A nanobody against a Thalassospira PepSY domain

Our starting design is a nanobody that lays its CDR3 along a strand of the target, a PepSY domain-containing protein from Thalassospira, while CDR1 and CDR2 rest against a neighbouring helix.

The target sequence: MLKILAAVVALSTYGFLPTLASAEEVSCNAPKDQWQKPEALQTMLEAKGWKVKRIKTEDGCYEVYALDDKGERVETFFDPASLEAVNKKDGD

The starting nanobody: QVQLVESGGGVVQPGRSLRLSCAASGSTSSINIMGWYRQAPGKQRELVASITIKLGITNYADSVKGRFTISRDNSKNTMYLQMNSLKPEDTAVYYCYALAQVSSSGYEIEFEDYWGQGTQVTVSS

Here is the predicted structure of the unmutated complex.
Amino acid sequence: MLKILAAVVALSTYGFLPTLASAEEVSCNAPKDQWQKPEALQTMLEAKGWKVKRIKTEDGCYEVYALDDKGERVETFFDPASLEAVNKKDGD
Amino acid sequence: QVQLVESGGGVVQPGRSLRLSCAASGSTSSINIMGWYRQAPGKQRELVASITIKLGITNYADSVKGRFTISRDNSKNTMYLQMNSLKPEDTAVYYCYALAQVSSSGYEIEFEDYWGQGTQVTVSS
């Protein structure tokens, strides 16, 4: 009984295959006992020259509405334990 | 509730100086940022300078950097803007501004803007 293995053909088209990279959506999942106070986030952002208008919670994250150091509106999500920005859409 | 009262505006010649003052009253312990905005006729209100209350971090518009200095008197709820080397382009109504905490609940904070009535600065030859 002969077994025939077909070789993989690499070439098929001139077009680009679209690479569908999913936007990395990161919800926050730090346990509440690891959360820093929202005042710590406020202070960190003020040190960067931001004017923090509101801090709320959304999807386990802090959601911050602010003006940046140039006075432009921003909407940014932060991990409540590490206070690092997460991959969320910025405000317009 | 925060009330802001400006003083020190006026008419000056180019190259001269003015010092604006802003006295805050009311719930002043809730203020986290103070600053100055200005609005020239037909233009949008723009930031001139701001200072954070706890850390004293300043931010300036590029057009005033090196000429204007924002400062605060720690013993009073008063903020100042020293305006040196004034130019005709600095002509505007200058507004004192404060950003103050109005609510805090668990892990959420809300702030509100407060504005003075404005003081006219006119730089003309």

We number straight along each chain, without an antibody numbering scheme. Every structure and every effect on binding here is computed from modelled interfaces, and none is measured.

In CDR3, I109 and F111 form backbone hydrogen bonds with the target's I55 and K53. That stretch of the target is rich in positive charge, with K51, K53, R54 and K56, whereas its helix carries the acidic E39 and E46. Each new design is made from the best so far, which we call the working design, and compared with it.

We begin with E108Y in CDR3. The glutamate lies against the target's K56 and hydrogen bonds to T57, including its backbone. The modelled interaction stays about the same. Tyrosine gives up those bonds but packs on the target's R54 and K56, and the binder's E110 gains a salt bridge to R54. Gains and losses probably cancel, and we keep the starting design.

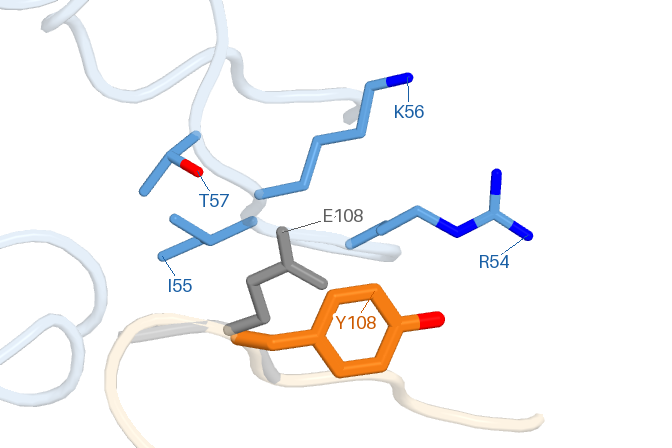
E108Y beside target residues R54, I55, K56 and T57, with the old side chain gray, the new one orange and the target's residues blue. Dashes in these pictures mark polar contacts in a single prediction; some don't hold up in repeat predictions, and the text doesn't count them.

The next design combines N32L in CDR1 with N59Y in CDR2. N32 only grazes the target's Q42 and E46, while N59 hydrogen bonds to the backbone of its D69. This is expected to be a far weaker binder, and it has no reliable pose. Larger, greasier side chains may suit these polar surroundings poorly, but we cannot tell which change is responsible.

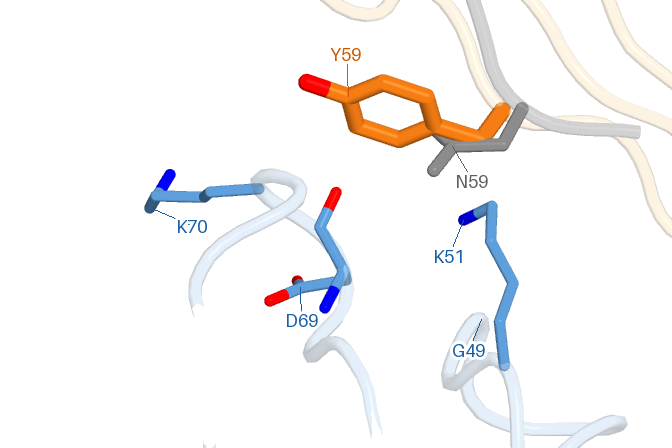
N59Y, with target residues G49, K51, D69 and K70.

Now take Y107K in CDR3, where the tyrosine ring nestles against the target's K32, W35 and Y62. The modelled interaction gets much weaker, and the nanobody's placement becomes uncertain. A likely reason is that lysine lacks a broad face for those aromatic neighbours and brings a positive charge toward the target's own lysine.

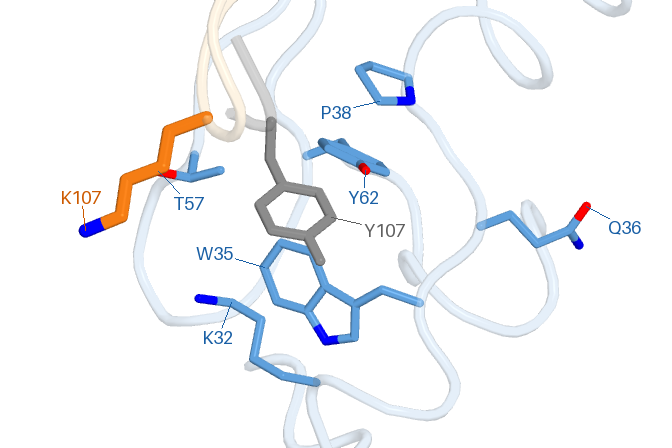
Y107K laid onto the earlier design's pose, with target residues K32, W35, Q36, P38, T57 and Y62.

In CDR2, I57R replaces an isoleucine that rests on A47 of the target helix. Predicted binding is essentially unchanged. The arginine hydrogen bonds to the backbone of the target's E46 and A47, and the binder's framework Y37 picks up a bond to target K51. Polar contacts seem to substitute for packing here without adding anything, so the change is not kept.

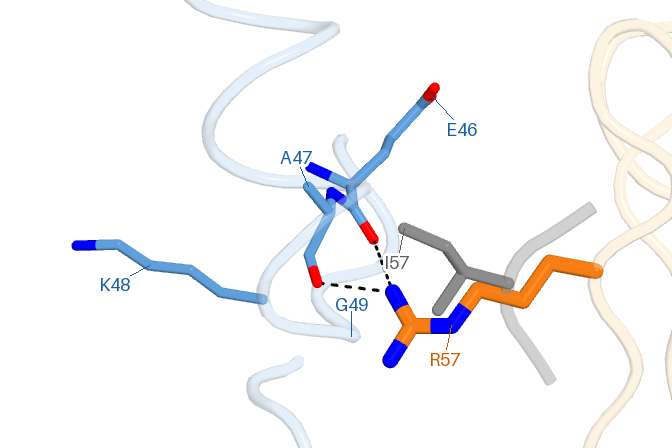
I57R, with target residues E46, A47, K48 and G49.

E108D shortens the glutamate that touches the target's K56 and bonds to T57. We expect a binder of about equal strength. Aspartate still packs on K56 and reaches the T57 backbone, though the other bond to T57 goes. Together with the tyrosine result, this suggests a tolerant position. The glutamate stays.

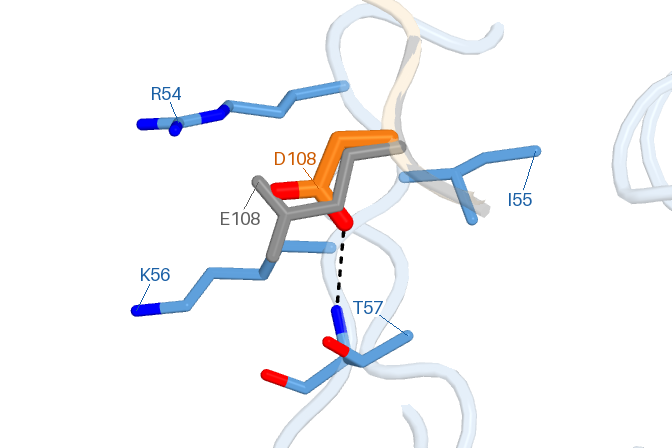
E108D, with target residues R54, I55, K56 and T57.

Further along CDR3, D113 forms a salt bridge with the target's K53, and we try D113Y. The modelled interaction gets weaker, with no dependable pose to inspect. Tyrosine cannot supply a negative charge to that lysine, which may account for the loss.

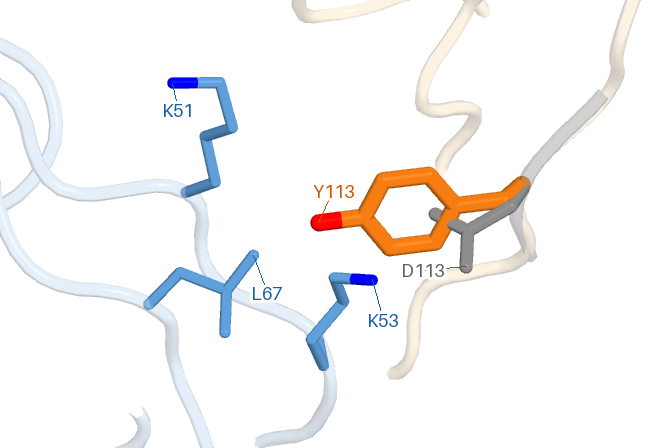
D113Y laid onto the earlier design's pose, with target residues K51, K53 and L67.

T28I changes a CDR1 threonine that has no lasting contact with the target. The result is expected to be a stronger binder. Isoleucine makes no lasting contact either, so the interface does not explain the gain, and an effect on the loop's shape is only a guess. The T28I variant becomes the working design.

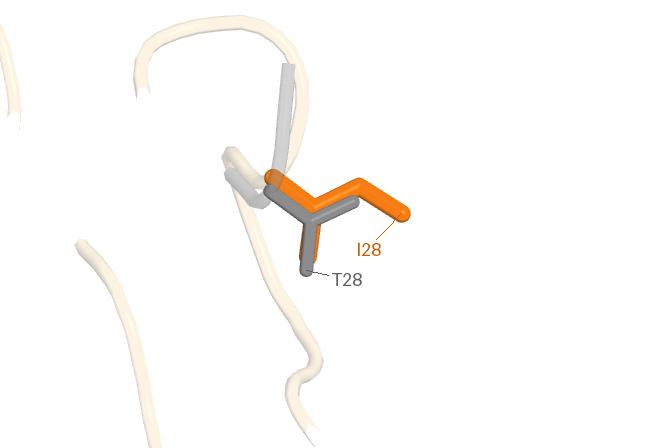
T28I, with no target residue close enough to be drawn.

To this we add Y107R and F111Y together. Y107 sits against the target's K32, W35 and Y62, while F111 packs on its Q42, V52 and K53 and bonds to the K53 backbone. In the model, the interaction weakens. Y111 keeps the phenylalanine's contacts, but R107 leaves the aromatic patch and merely brushes the target's I55 and T57. That points toward position 107, in keeping with the lysine result, although this pair cannot separate the two effects.

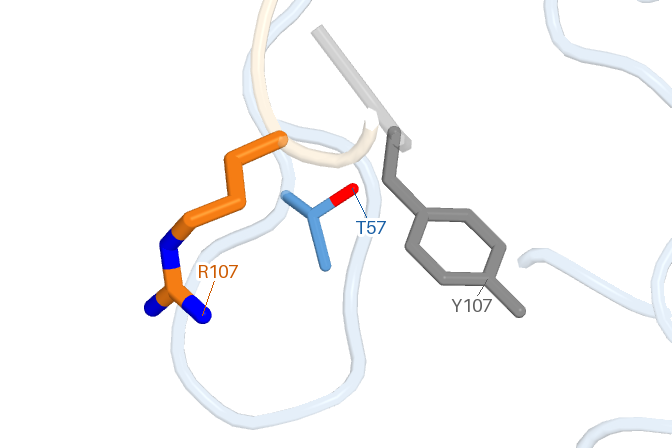
Y107R, with the old binder laid onto the new pose and target residue T57 drawn.

D113A puts a methyl group in place of the aspartate paired with the target's K53. A much weaker binder is predicted, and no convincing pose emerges. Since both a large and a small neutral residue lose ground here, the missing charge is a likelier cause than size.

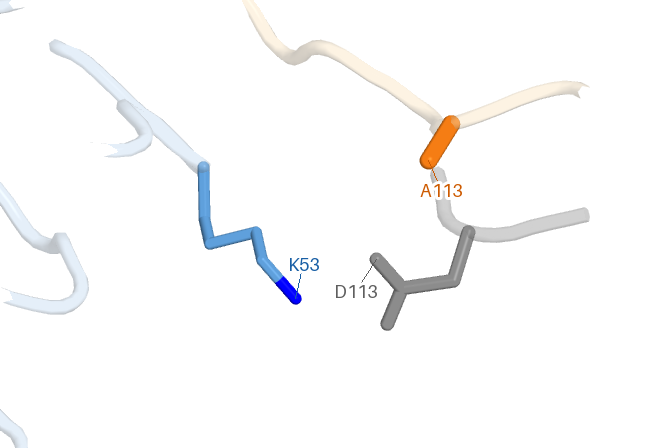
D113A, with target residue K53.

We turn to I33V in CDR1. The isoleucine spans two parts of the target, packing on E46 in the helix and K51 in the strand. The modelled interaction gets weaker. Valine retains K51 but loses E46, presumably because it is a carbon shorter and offers nothing in exchange.

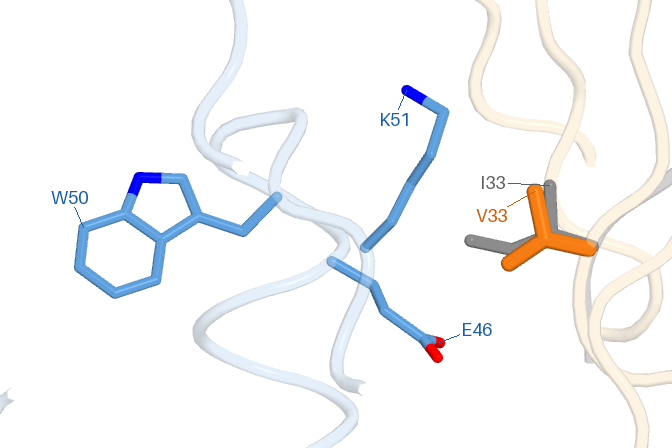
I33V, with target residues E46, W50 and K51.

I33F puts an aromatic ring at the same spot between the target's E46 and K51. This design, too, is expected to bind more weakly. Phenylalanine also packs only on K51, so extra bulk does not preserve the E46 contact. Shape appears to matter more than greasiness alone.

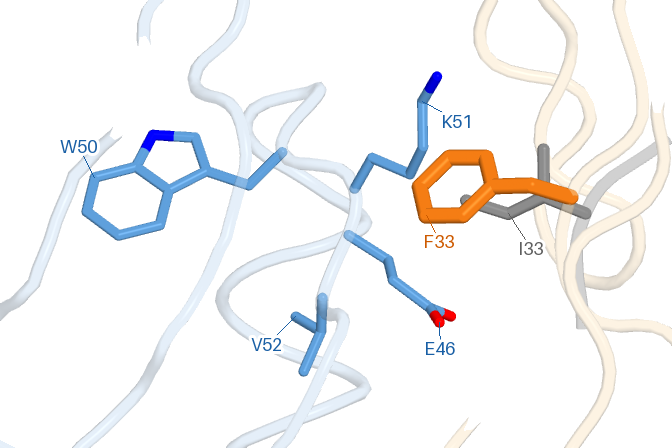
I33F, with target residues E46, W50, K51 and V52.

Next come N59K and F111L together. In the working design N59 just skims the target's G49, and F111 lies on its Q42, V52 and K53. The modelled interaction gets far stronger. K59 hydrogen bonds to the backbone of the target's D69. L111 lets go of Q42 but keeps V52, K53 and the backbone bond. The binder's Y37 also gains a bond to target K51, and its I109 now packs on target I55. Lysine's reach may help, and the smaller leucine may let CDR3 settle closer, but neither change is tested alone. Both enter the working design.

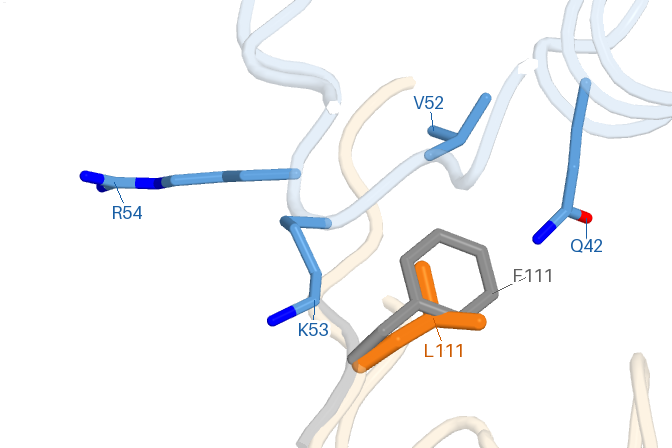
F111L, with target residues Q42, V52, K53 and R54.

With those in place, I33A trims back the isoleucine that packs on the target's E46 and K51. We now expect a far weaker binder. Alanine holds no persistent contact with the target, and is probably too short to engage either residue.

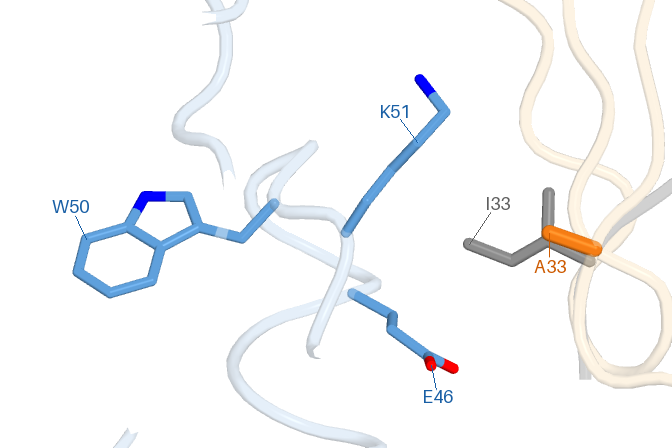
I33A, with target residues E46, W50 and K51.

S104D alters a CDR3 serine that lightly touches E39 on the target helix. The modelled interaction becomes much weaker. The new aspartate puts its negative charge close to that glutamate, so repulsion is the likely cause. Even a position with little contact can be sensitive to charge.

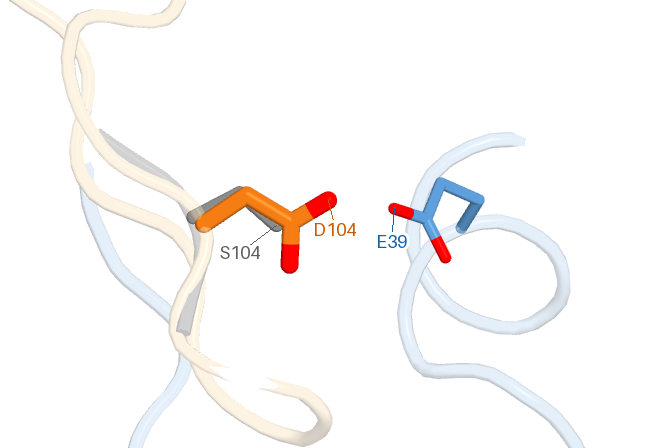
S104D, with target residue E39.

Back in CDR1 we try N32S, replacing an asparagine that in the working design hydrogen bonds to the target's Q42. This is expected to be a stronger binder. Serine bonds to the target's E46 instead. A compact hydroxyl is a good donor to a carboxylate, which may make this the better pairing. We carry N32S forward.

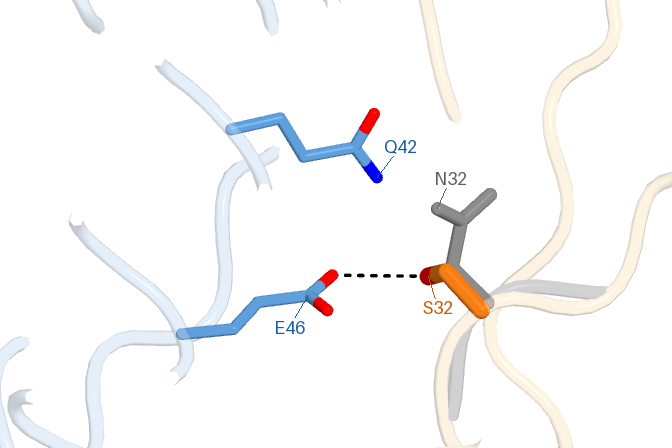
N32S, with target residues Q42 and E46.

Another design pairs I33F with D113K, replacing both the isoleucine on the target's E46 and K51 and the aspartate bridged to its K53. Predicted binding falls sharply, and the pose is unresolved. I33F was unfavourable alone on an earlier working design, and K113 would set a positive charge against K53, so both may contribute.

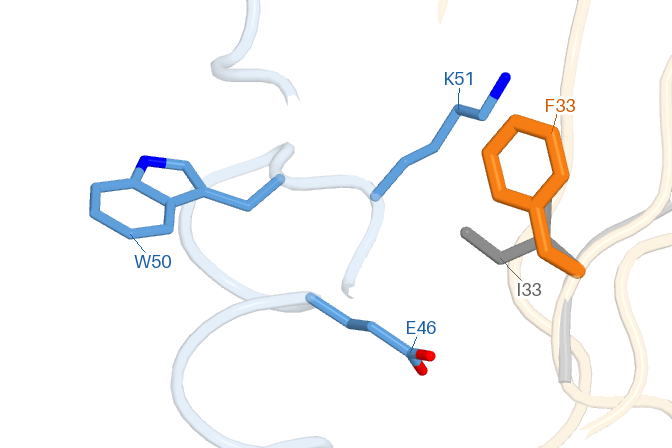
I33F laid onto the earlier design's pose, with target residues E46, W50 and K51.

I33E brings a charge to the position that packs on the target's E46 and K51. The modelled interaction holds about level. Glutamate forms a salt bridge with K51, and other contacts shift. The binder's K54 gains packing on target T43, its K59 trades the D69 bond for packing on G49, its I109 moves from Q42 to E39, and its S32 loses the bond to E46. The salt bridge plausibly offsets the losses, something valine, phenylalanine and alanine could not offer. We keep isoleucine.

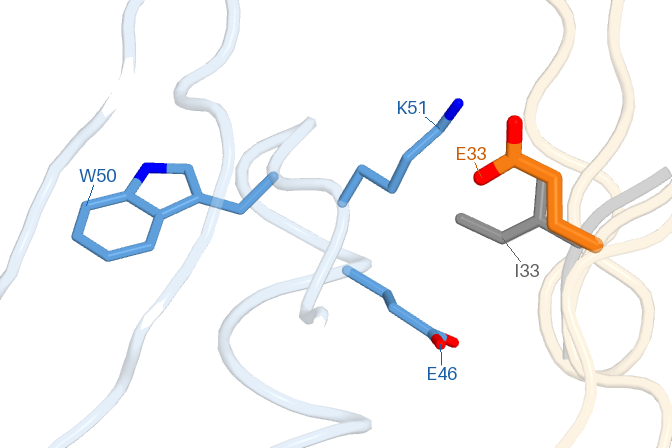
I33E, with target residues E46, W50 and K51.

The best design overall therefore carries T28I, N32S, N59K and F111L. It has a confidently modelled interface and is expected to be a far stronger binder than the start.

Its sequence: QVQLVESGGGVVQPGRSLRLSCAASGSISSISIMGWYRQAPGKQRELVASITIKLGITKYADSVKGRFTISRDNSKNTMYLQMNSLKPEDTAVYYCYALAQVSSSGYEIELEDYWGQGTQVTVSS

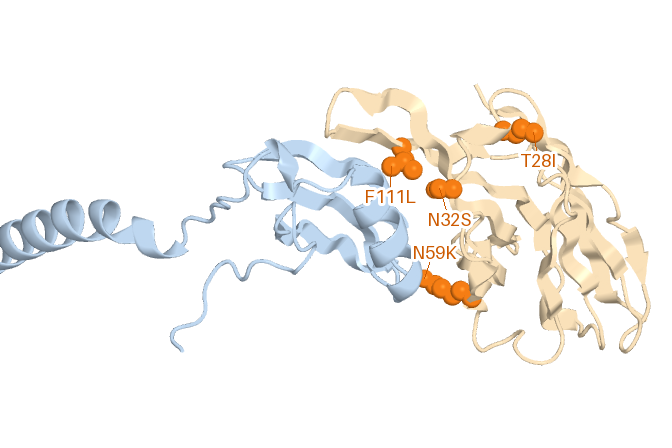
The whole final complex, with the target pale blue, the binder pale orange and the side chains that differ from the start shown as orange spheres.

So what does this target want? The predictions favor a CDR3 that pairs its backbone with the target's strand through binder positions 109 and 111, with tyrosine at 107 against the target's W35 and Y62 and a negative charge at 113 facing its K53. At binder position 33 they favor isoleucine spanning the target's E46 and K51, with glutamate a comparable alternative, and at 32 a small hydrogen bond donor for E46. Lysine at 59 and leucine at 111 are favored as a pair, and isoleucine at 28 for reasons the contacts do not reveal. Binder positions 57 and 108 tolerate the alternatives tried.

The same predictions argue against removing the acid at 113, replacing the ring at 107 with a positive side chain, putting alanine, valine or phenylalanine at 33, combining leucine at 32 with tyrosine at 59, or placing an acid at 104 beside the target's E39.